# Mutations in a minibinder against a cyanobacterial helix-turn-helix regulator

Target, a helix-turn-helix transcriptional regulator from Cyanophyceae (possibly one domain of it): MVGITRRPLNDKEKRLSRLCQNLRGEHSQVWLAGKVGVHPSTVSFWESGMSSPKQENLEKLARFMGCDLEVLEKHLEFGTDLPKLSALELPIEQLLEVVRSRSTSERVLVAQAALEGIEV

Starting design, a 71-residue minibinder: SDADLIKEMADNVEDALEKGRVDIPFFIKALKSFKKDAKMPATRALFQEGVDILENGGDLEVVYEKLKAAQ

Folding the sequences together gives this model.
Amino acid sequence: MVGITRRPLNDKEKRLSRLCQNLRGEHSQVWLAGKVGVHPSTVSFWESGMSSPKQENLEKLARFMGCDLEVLEKHLEFGTDLPKLSALELPIEQLLEVVRSRSTSERVLVAQAALEGIEV
Amino acid sequence: SDADLIKEMADNVEDALEKGRVDIPFFIKALKSFKKDAKMPATRALFQEGVDILENGGDLEVVYEKLKAAQ
Repeated sequence: MVGITRRPLNDKEKRLSRLCQNLRGEHSQVWLAGKVGVHPSTVSFWESGMSSPKQENLEKLARFMGCDLEVLEKHLEFGTDLPKLSALELPIEQLLEVVRSRSTSERVLVAQAALEGIEV
Repeated sequence: SDADLIKEMADNVEDALEKGRVDIPFFIKALKSFKKDAKMPATRALFQEGVDILENGGDLEVVYEKLKAAQ
């Protein structure tokens, strides 16, 4: 018997997987699990499409993201935009304008974050 | 908590069964990982029992019923 399903991921499963990967960036699944408050294997289940978060874990995910549960649910179900993800996809010139409008101390923090990992 | 771990694994198993997305090697690995993080001997034994069932060709549904019974 085949131990895994051969069914392609549906749109909801793809969006969940993509969302989790986007949220953690270059961080590990363990890192994301710690931020959300679930076991690392559960994040692996979500990214593989093998399981989806029930309401309790969906609420935890929404809290980490800083968005309403309903907004997250509609994104996963229908592919509607997430405000933060839409902002992150800005053309680089627009993103730079946003950064330039911040205070000097805020711009230093952004620059430090942008250089994080490069020095290693 | 251990109770949260049991519920979390049970929820993952339930959804995988409902979707028909059963990857036995994947669940064996996950159960071992959950066992590693469990604190109580009874909880660790529960997850190990799940591992043993799957490694011996048992059904994921049997594992699910044991996880539900432990809640």

The site comprises the target's helical stretch from Ser41 to Ser48, the flanking loops containing His39, Met50 and Lys54, and an N-terminal region including Arg7 and Glu13. The binder meets it with helices 1 and 2 and the loop between them. All structures and binding outcomes are computed rather than measured. Each trial mutates the current lead, initially the starting design, and is compared with it.

Trial 1. Asn12→Gln, in binder helix 1, makes predicted binding far weaker. Asn12 hydrogen-bonds to target Thr42 and Ser51 and rests against Phe45 and Ser51. With glutamine, the complex cannot be placed reliably, so its contacts are unknown. The extra methylene may push the amide beyond a closely fitting polar site.

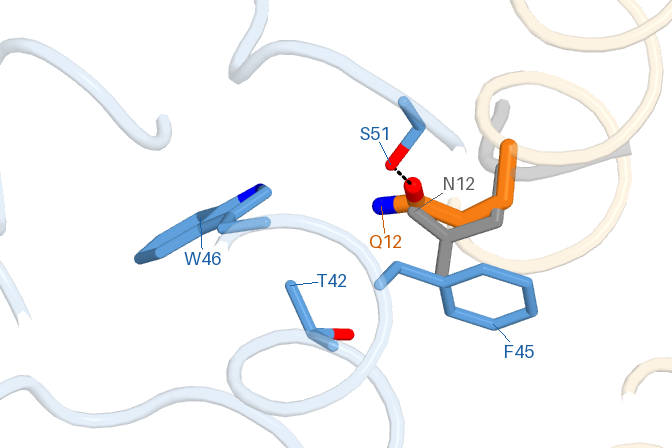
Asn12→Gln near target Thr42, Phe45 and Ser51, with the old side chain gray, the new one orange and target residues blue. Here and below, any dashes link polar atoms that lie close in one sampled model; the text follows the consensus of the predictions, so the two can differ.

Trial 2. Ile24→Val, in binder helix 2, is predicted to be neutral. Neither side chain makes a persistent contact with the target, which probably explains why losing a methyl group matters little.

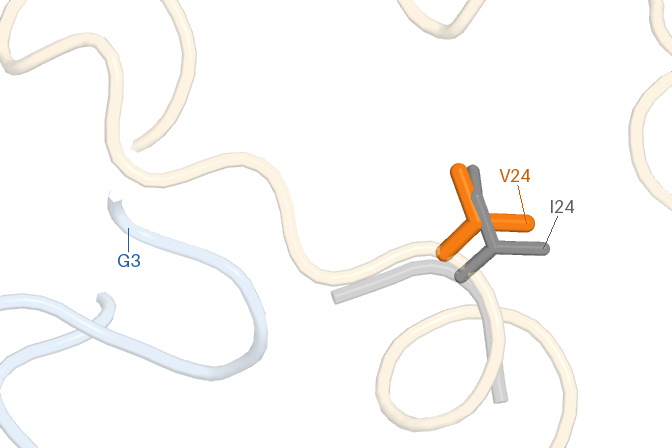
Ile24→Val with target Gly3.

Trial 3. Arg21→Asp, in the binder's loop, leaves predicted binding essentially unchanged. Arginine lies against target Thr5, Arg7, Leu9, Glu13 and Met50, hydrogen-bonds to the backbone of Arg7 and Pro8, and forms a salt bridge with Glu13. Aspartate exchanges all this for a salt bridge with target Arg6, and binder Lys19 loses its backbone hydrogen bond to target Arg7. Arginine's contacts may be worth less than they appear, partly because its charge sits close to the like charge of Arg7.

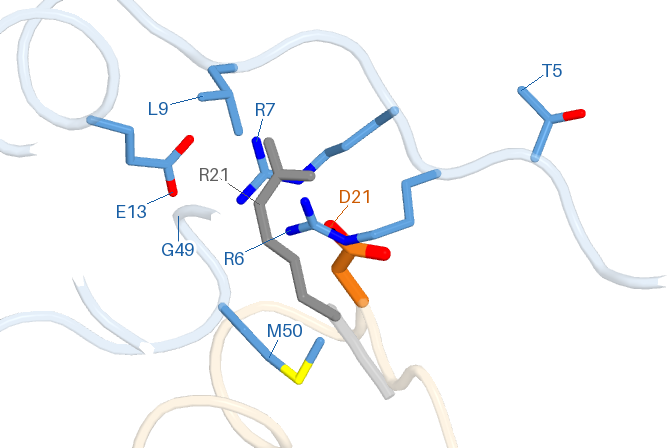
Arg21→Asp with target Arg6, Arg7, Glu13 and Met50.

Trial 4. With Ala16→Ser, in binder helix 1, predicted binding is stronger. Alanine only grazes target Met50, whereas the serine hydroxyl hydrogen-bonds to its backbone. Binder Leu5 also comes into contact with target His39. A small polar group plausibly suits this spot because a backbone partner lies within reach. The Ser16 design becomes the current lead.

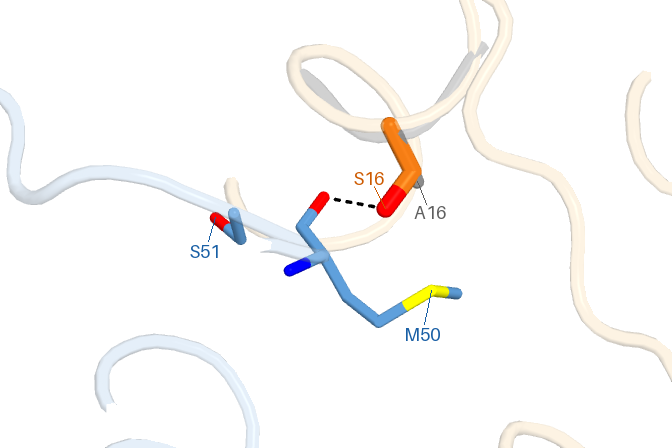
Ala16→Ser beside target Met50 and Ser51.

Trial 5. Lys19→His, in binder helix 1, is strongly disfavored by the calculation. Lysine forms a salt bridge with target Glu13 and hydrogen-bonds to Ser52 and the Gly49 backbone. Histidine keeps only the hydrogen bond from its own backbone to target Arg7. Binder Ser16 and Arg21 lose their bonds to target Met50 and Pro8, respectively, and new contacts from binder Arg21, Val22 and Asp23 do not compensate. A short, rigid ring seems unable to follow the path of the lysine chain.

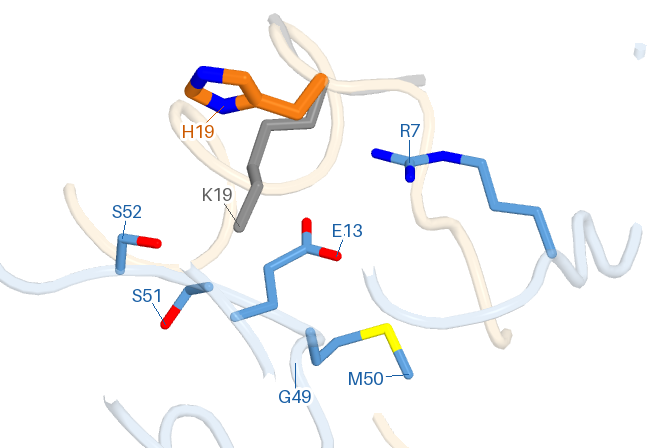
Lys19→His with target Arg7, Glu13, Gly49 and Ser52.

Trial 6. Phe26→Ala, in binder helix 2, is predicted to be beneficial. The phenyl ring touches target Ser44, Phe45, Ser48 and Met50, while alanine reaches only Met50. Binder Arg21 gains contact with target Gly49, but the Ser16 hydrogen bond disappears, as does the packing of binder Leu5 on target His39 and binder Glu8 on target Thr42. These mostly lost contacts do not explain the gain, although the ring may have crowded the surface. Ala26 joins Ser16 in the current lead.

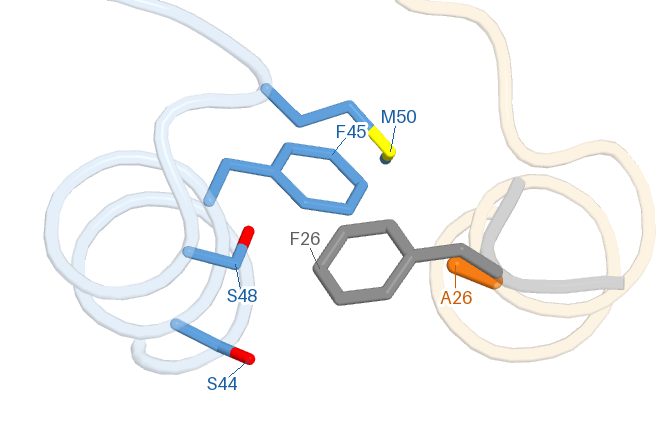
Phe26→Ala facing target Ser44, Phe45, Ser48 and Met50.

Trial 7. The calculation favors Asp15→Ser, in binder helix 1. Both residues lie against target Ser51 and hydrogen-bond to the Ser52 backbone, so the differences arise nearby. Binder Glu18 gains a salt bridge with target Lys54, and binder Lys19 now packs against target Met50 and Ser51. A smaller, uncharged side chain may let its neighbors settle closer while preserving the hydrogen bond. Ser15 is carried forward with Ser16 and Ala26.

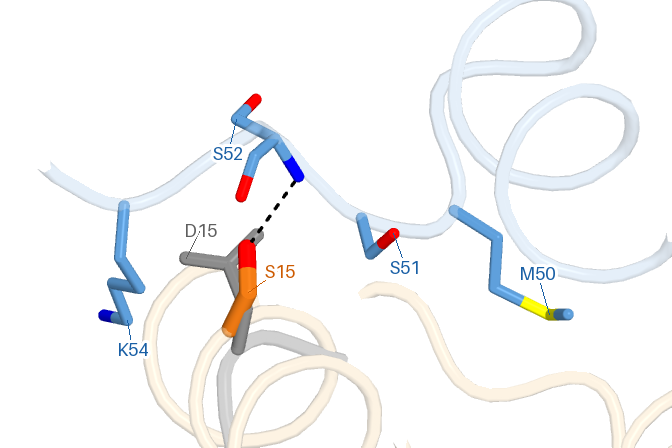
Asp15→Ser with target Ser51, Ser52 and Lys54.

Trial 8. Pro25→Ile, in binder helix 2, has no appreciable effect on predicted binding. Proline just brushes target Ile4, and isoleucine finds no lasting partner, so the added hydrophobic surface apparently goes unused. Binder Lys19 also loses contact with target Ser51. The current lead keeps proline.

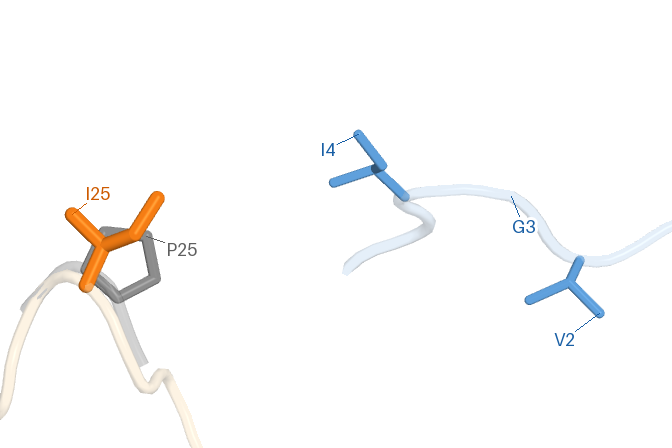
Pro25→Ile near target Val2, Gly3 and Ile4.

Trial 9. Predicted binding is weaker with Lys19→Phe. In the current lead, this binder lysine runs along target Glu13, Met50 and Ser51, forming a salt bridge with Glu13 and hydrogen bonds with Arg7 and Ser52. Phenylalanine retains only a faint contact with Ser52. As with histidine, a ring appears to be the wrong shape for this space.

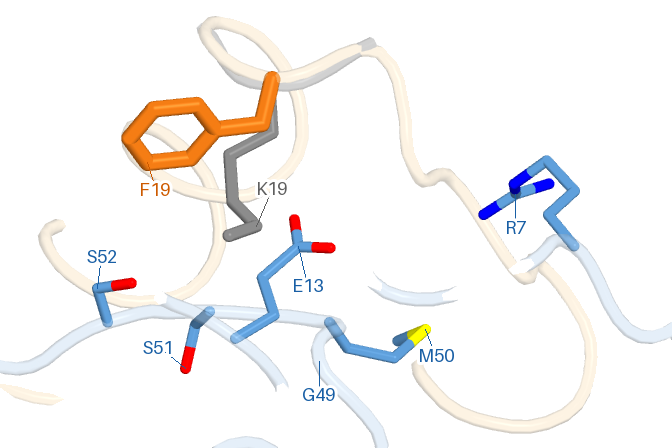
Lys19→Phe with target Glu13, Met50, Ser51 and Ser52.

Trial 10. Arg21→Phe, in the binder's loop, is neither favored nor disfavored by the calculation. The salt bridge with target Glu13 and hydrogen bonds to the backbone of Arg7, Pro8 and Gly49 give way to packing against Arg6, Arg7 and Met50. Binder Lys19 again loses its bond to target Arg7. The ring's packing and the removal of charge repulsion may offset these losses.

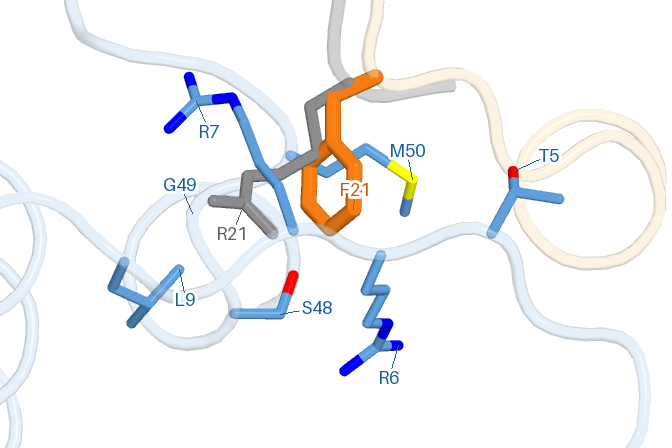
Arg21→Phe with target Arg6, Arg7, Gly49 and Met50.

Trial 11. For Arg21→Lys, predicted binding stays about the same. Lysine preserves only the salt bridge with target Glu13, and the bond from binder Lys19 to target Arg7 is lost once more. Since acidic, aromatic and basic replacements are all tolerated, position 21 seems to depend on no particular chemistry. Arginine remains in the current lead.

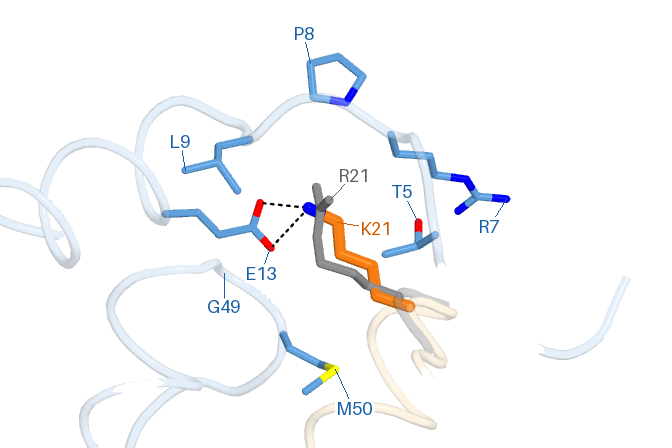
Arg21→Lys with target Arg7, Pro8, Glu13 and Gly49.

Trial 12. Val62→Ala, in binder helix 4, is neutral in the calculation. The position lies away from the interface, and neither residue engages the target.

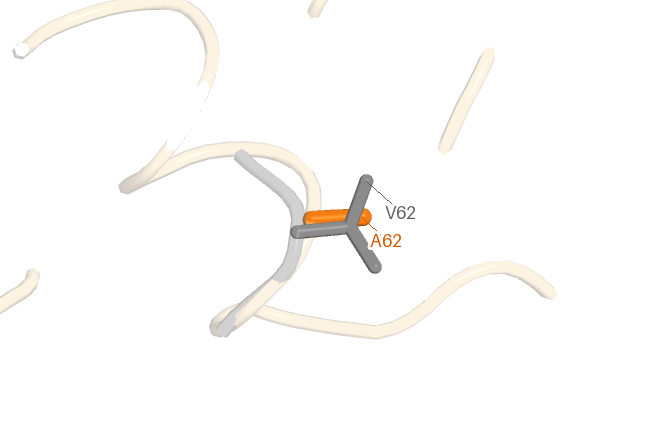
Val62→Ala, with no target residue close enough to be drawn.

Trial 13. Glu14→Asp, in binder helix 1, produces little change in predicted binding. Both acids rest against target Lys54 and form a salt bridge with it. The flexible lysine can presumably accommodate a partner one methylene shorter.

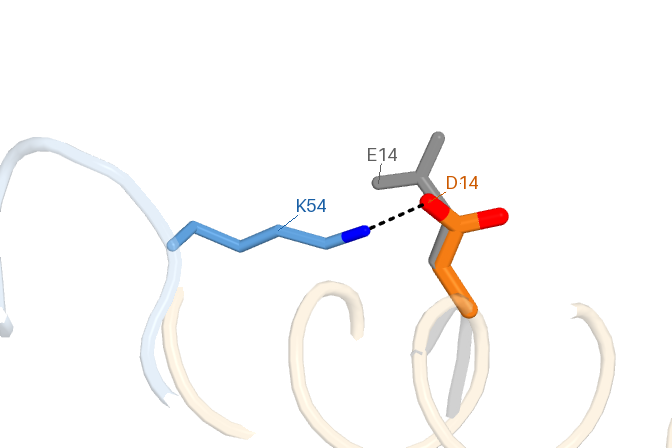
Glu14→Asp beside target Lys54.

Trial 14. Lys19→Met, in binder helix 1, is predicted to be neutral. Methionine maintains the packing against target Glu13, Met50 and Ser51 but gives up the salt bridge and hydrogen bonds. Binder Arg21 also loses contact with target Gly49. Set beside histidine and phenylalanine, this suggests that a long, flexible, unbranched chain matters more here than positive charge. The current lead retains lysine.

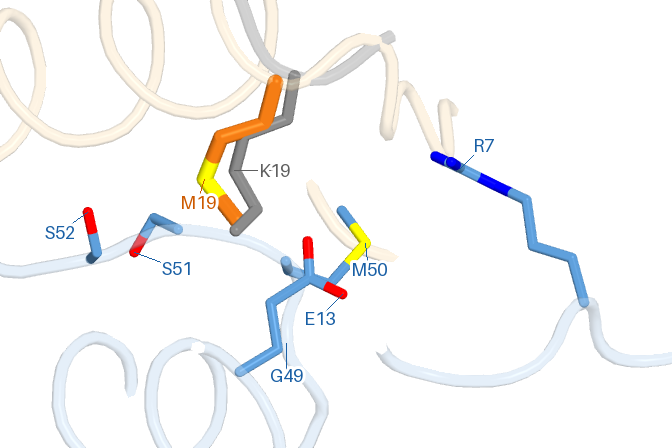
Lys19→Met with target Glu13, Met50, Ser51 and Ser52.

Trial 15. Glu8→Asn, in binder helix 1, is predicted to be deleterious. Asparagine still hydrogen-bonds to target Thr42 and the His39 backbone, but lacks glutamate's packing against Val38 and His39. Binder Phe34 loses contact with target Ser41, and binder Arg21 trades its contacts with target Gly49 for packing on Glu13. Hydrogen bonds alone thus seem insufficient, though the effects of length and charge cannot be separated.

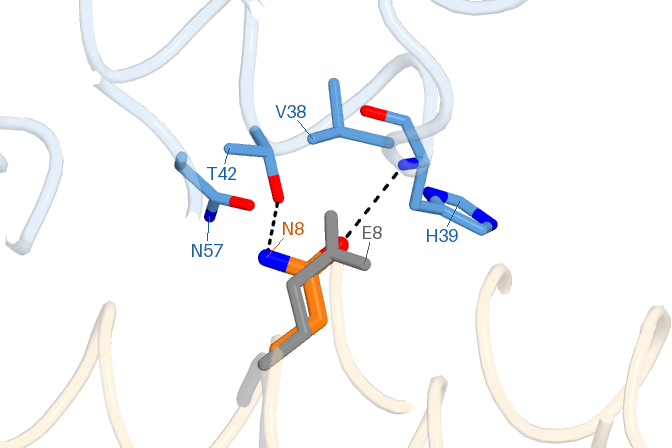
Glu8→Asn with target Val38, His39 and Thr42.

Trial 16. Ile24→Leu, in binder helix 2, leaves predicted binding comparable to that of the current lead. Where isoleucine has no persistent contact, leucine touches target Gly3 and forms a backbone-to-backbone hydrogen bond with it. The backbone of binder Gly20 also bonds to target Thr5. These contacts may add little because the target's N-terminal tail is likely to be mobile. The mutation is not retained.

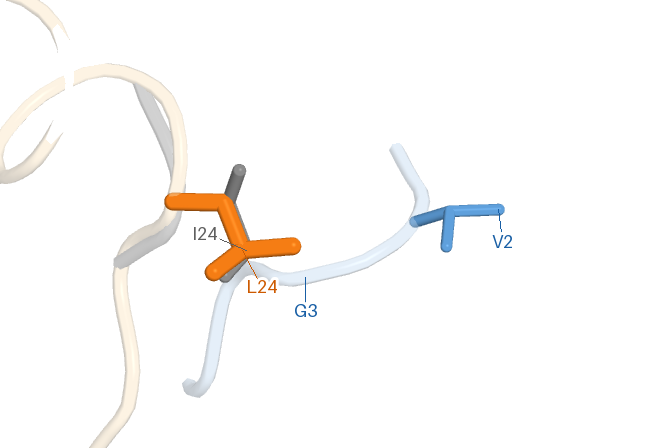
Ile24→Leu near target Val2 and Gly3.

The best design overall is the lead from trial 7, carrying Asp15→Ser, Ala16→Ser and Phe26→Ala. Its interface is modelled with confidence, and its predicted binding is far stronger than that of the starting design.

Final design: SDADLIKEMADNVESSLEKGRVDIPAFIKALKSFKKDAKMPATRALFQEGVDILENGGDLEVVYEKLKAAQ

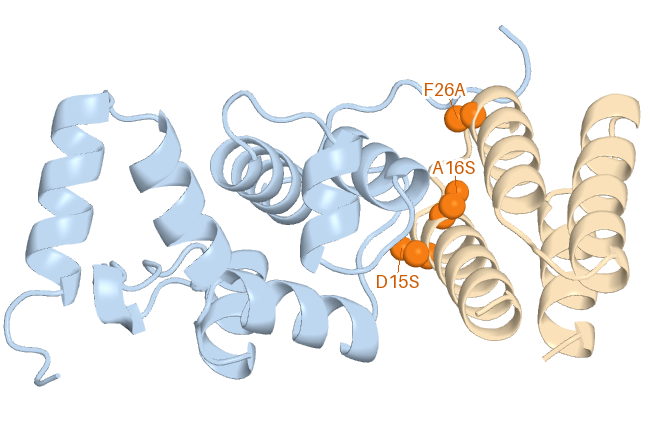
The final complex, with the target pale blue, the binder pale orange and side chains that differ from the start as orange spheres.

Against this target, the predictions favor an interface carried largely by binder helix 1. They favor glutamate at position 8, against target Val38, His39 and Thr42, and asparagine at 12, between target Thr42 and Ser51. Serines suit positions 15 and 16, beside the target's Met50–Ser52 loop. Position 19 calls for a long, flexible chain such as lysine or methionine, and either acid at 14 can pair with target Lys54.

In helix 2, alanine is favored over phenylalanine at position 26. Binder Phe27 and Ala30 cover target Phe45, while binder Phe34 and Asp37 meet target His39, although these positions are untested. Positions 21, 24, 25 and 62 tolerate the replacements tried without a predicted gain. The changes the predictions argue against are lengthening Asn12 to glutamine, replacing Glu8 with the shorter, neutral asparagine, and placing a ring at position 19.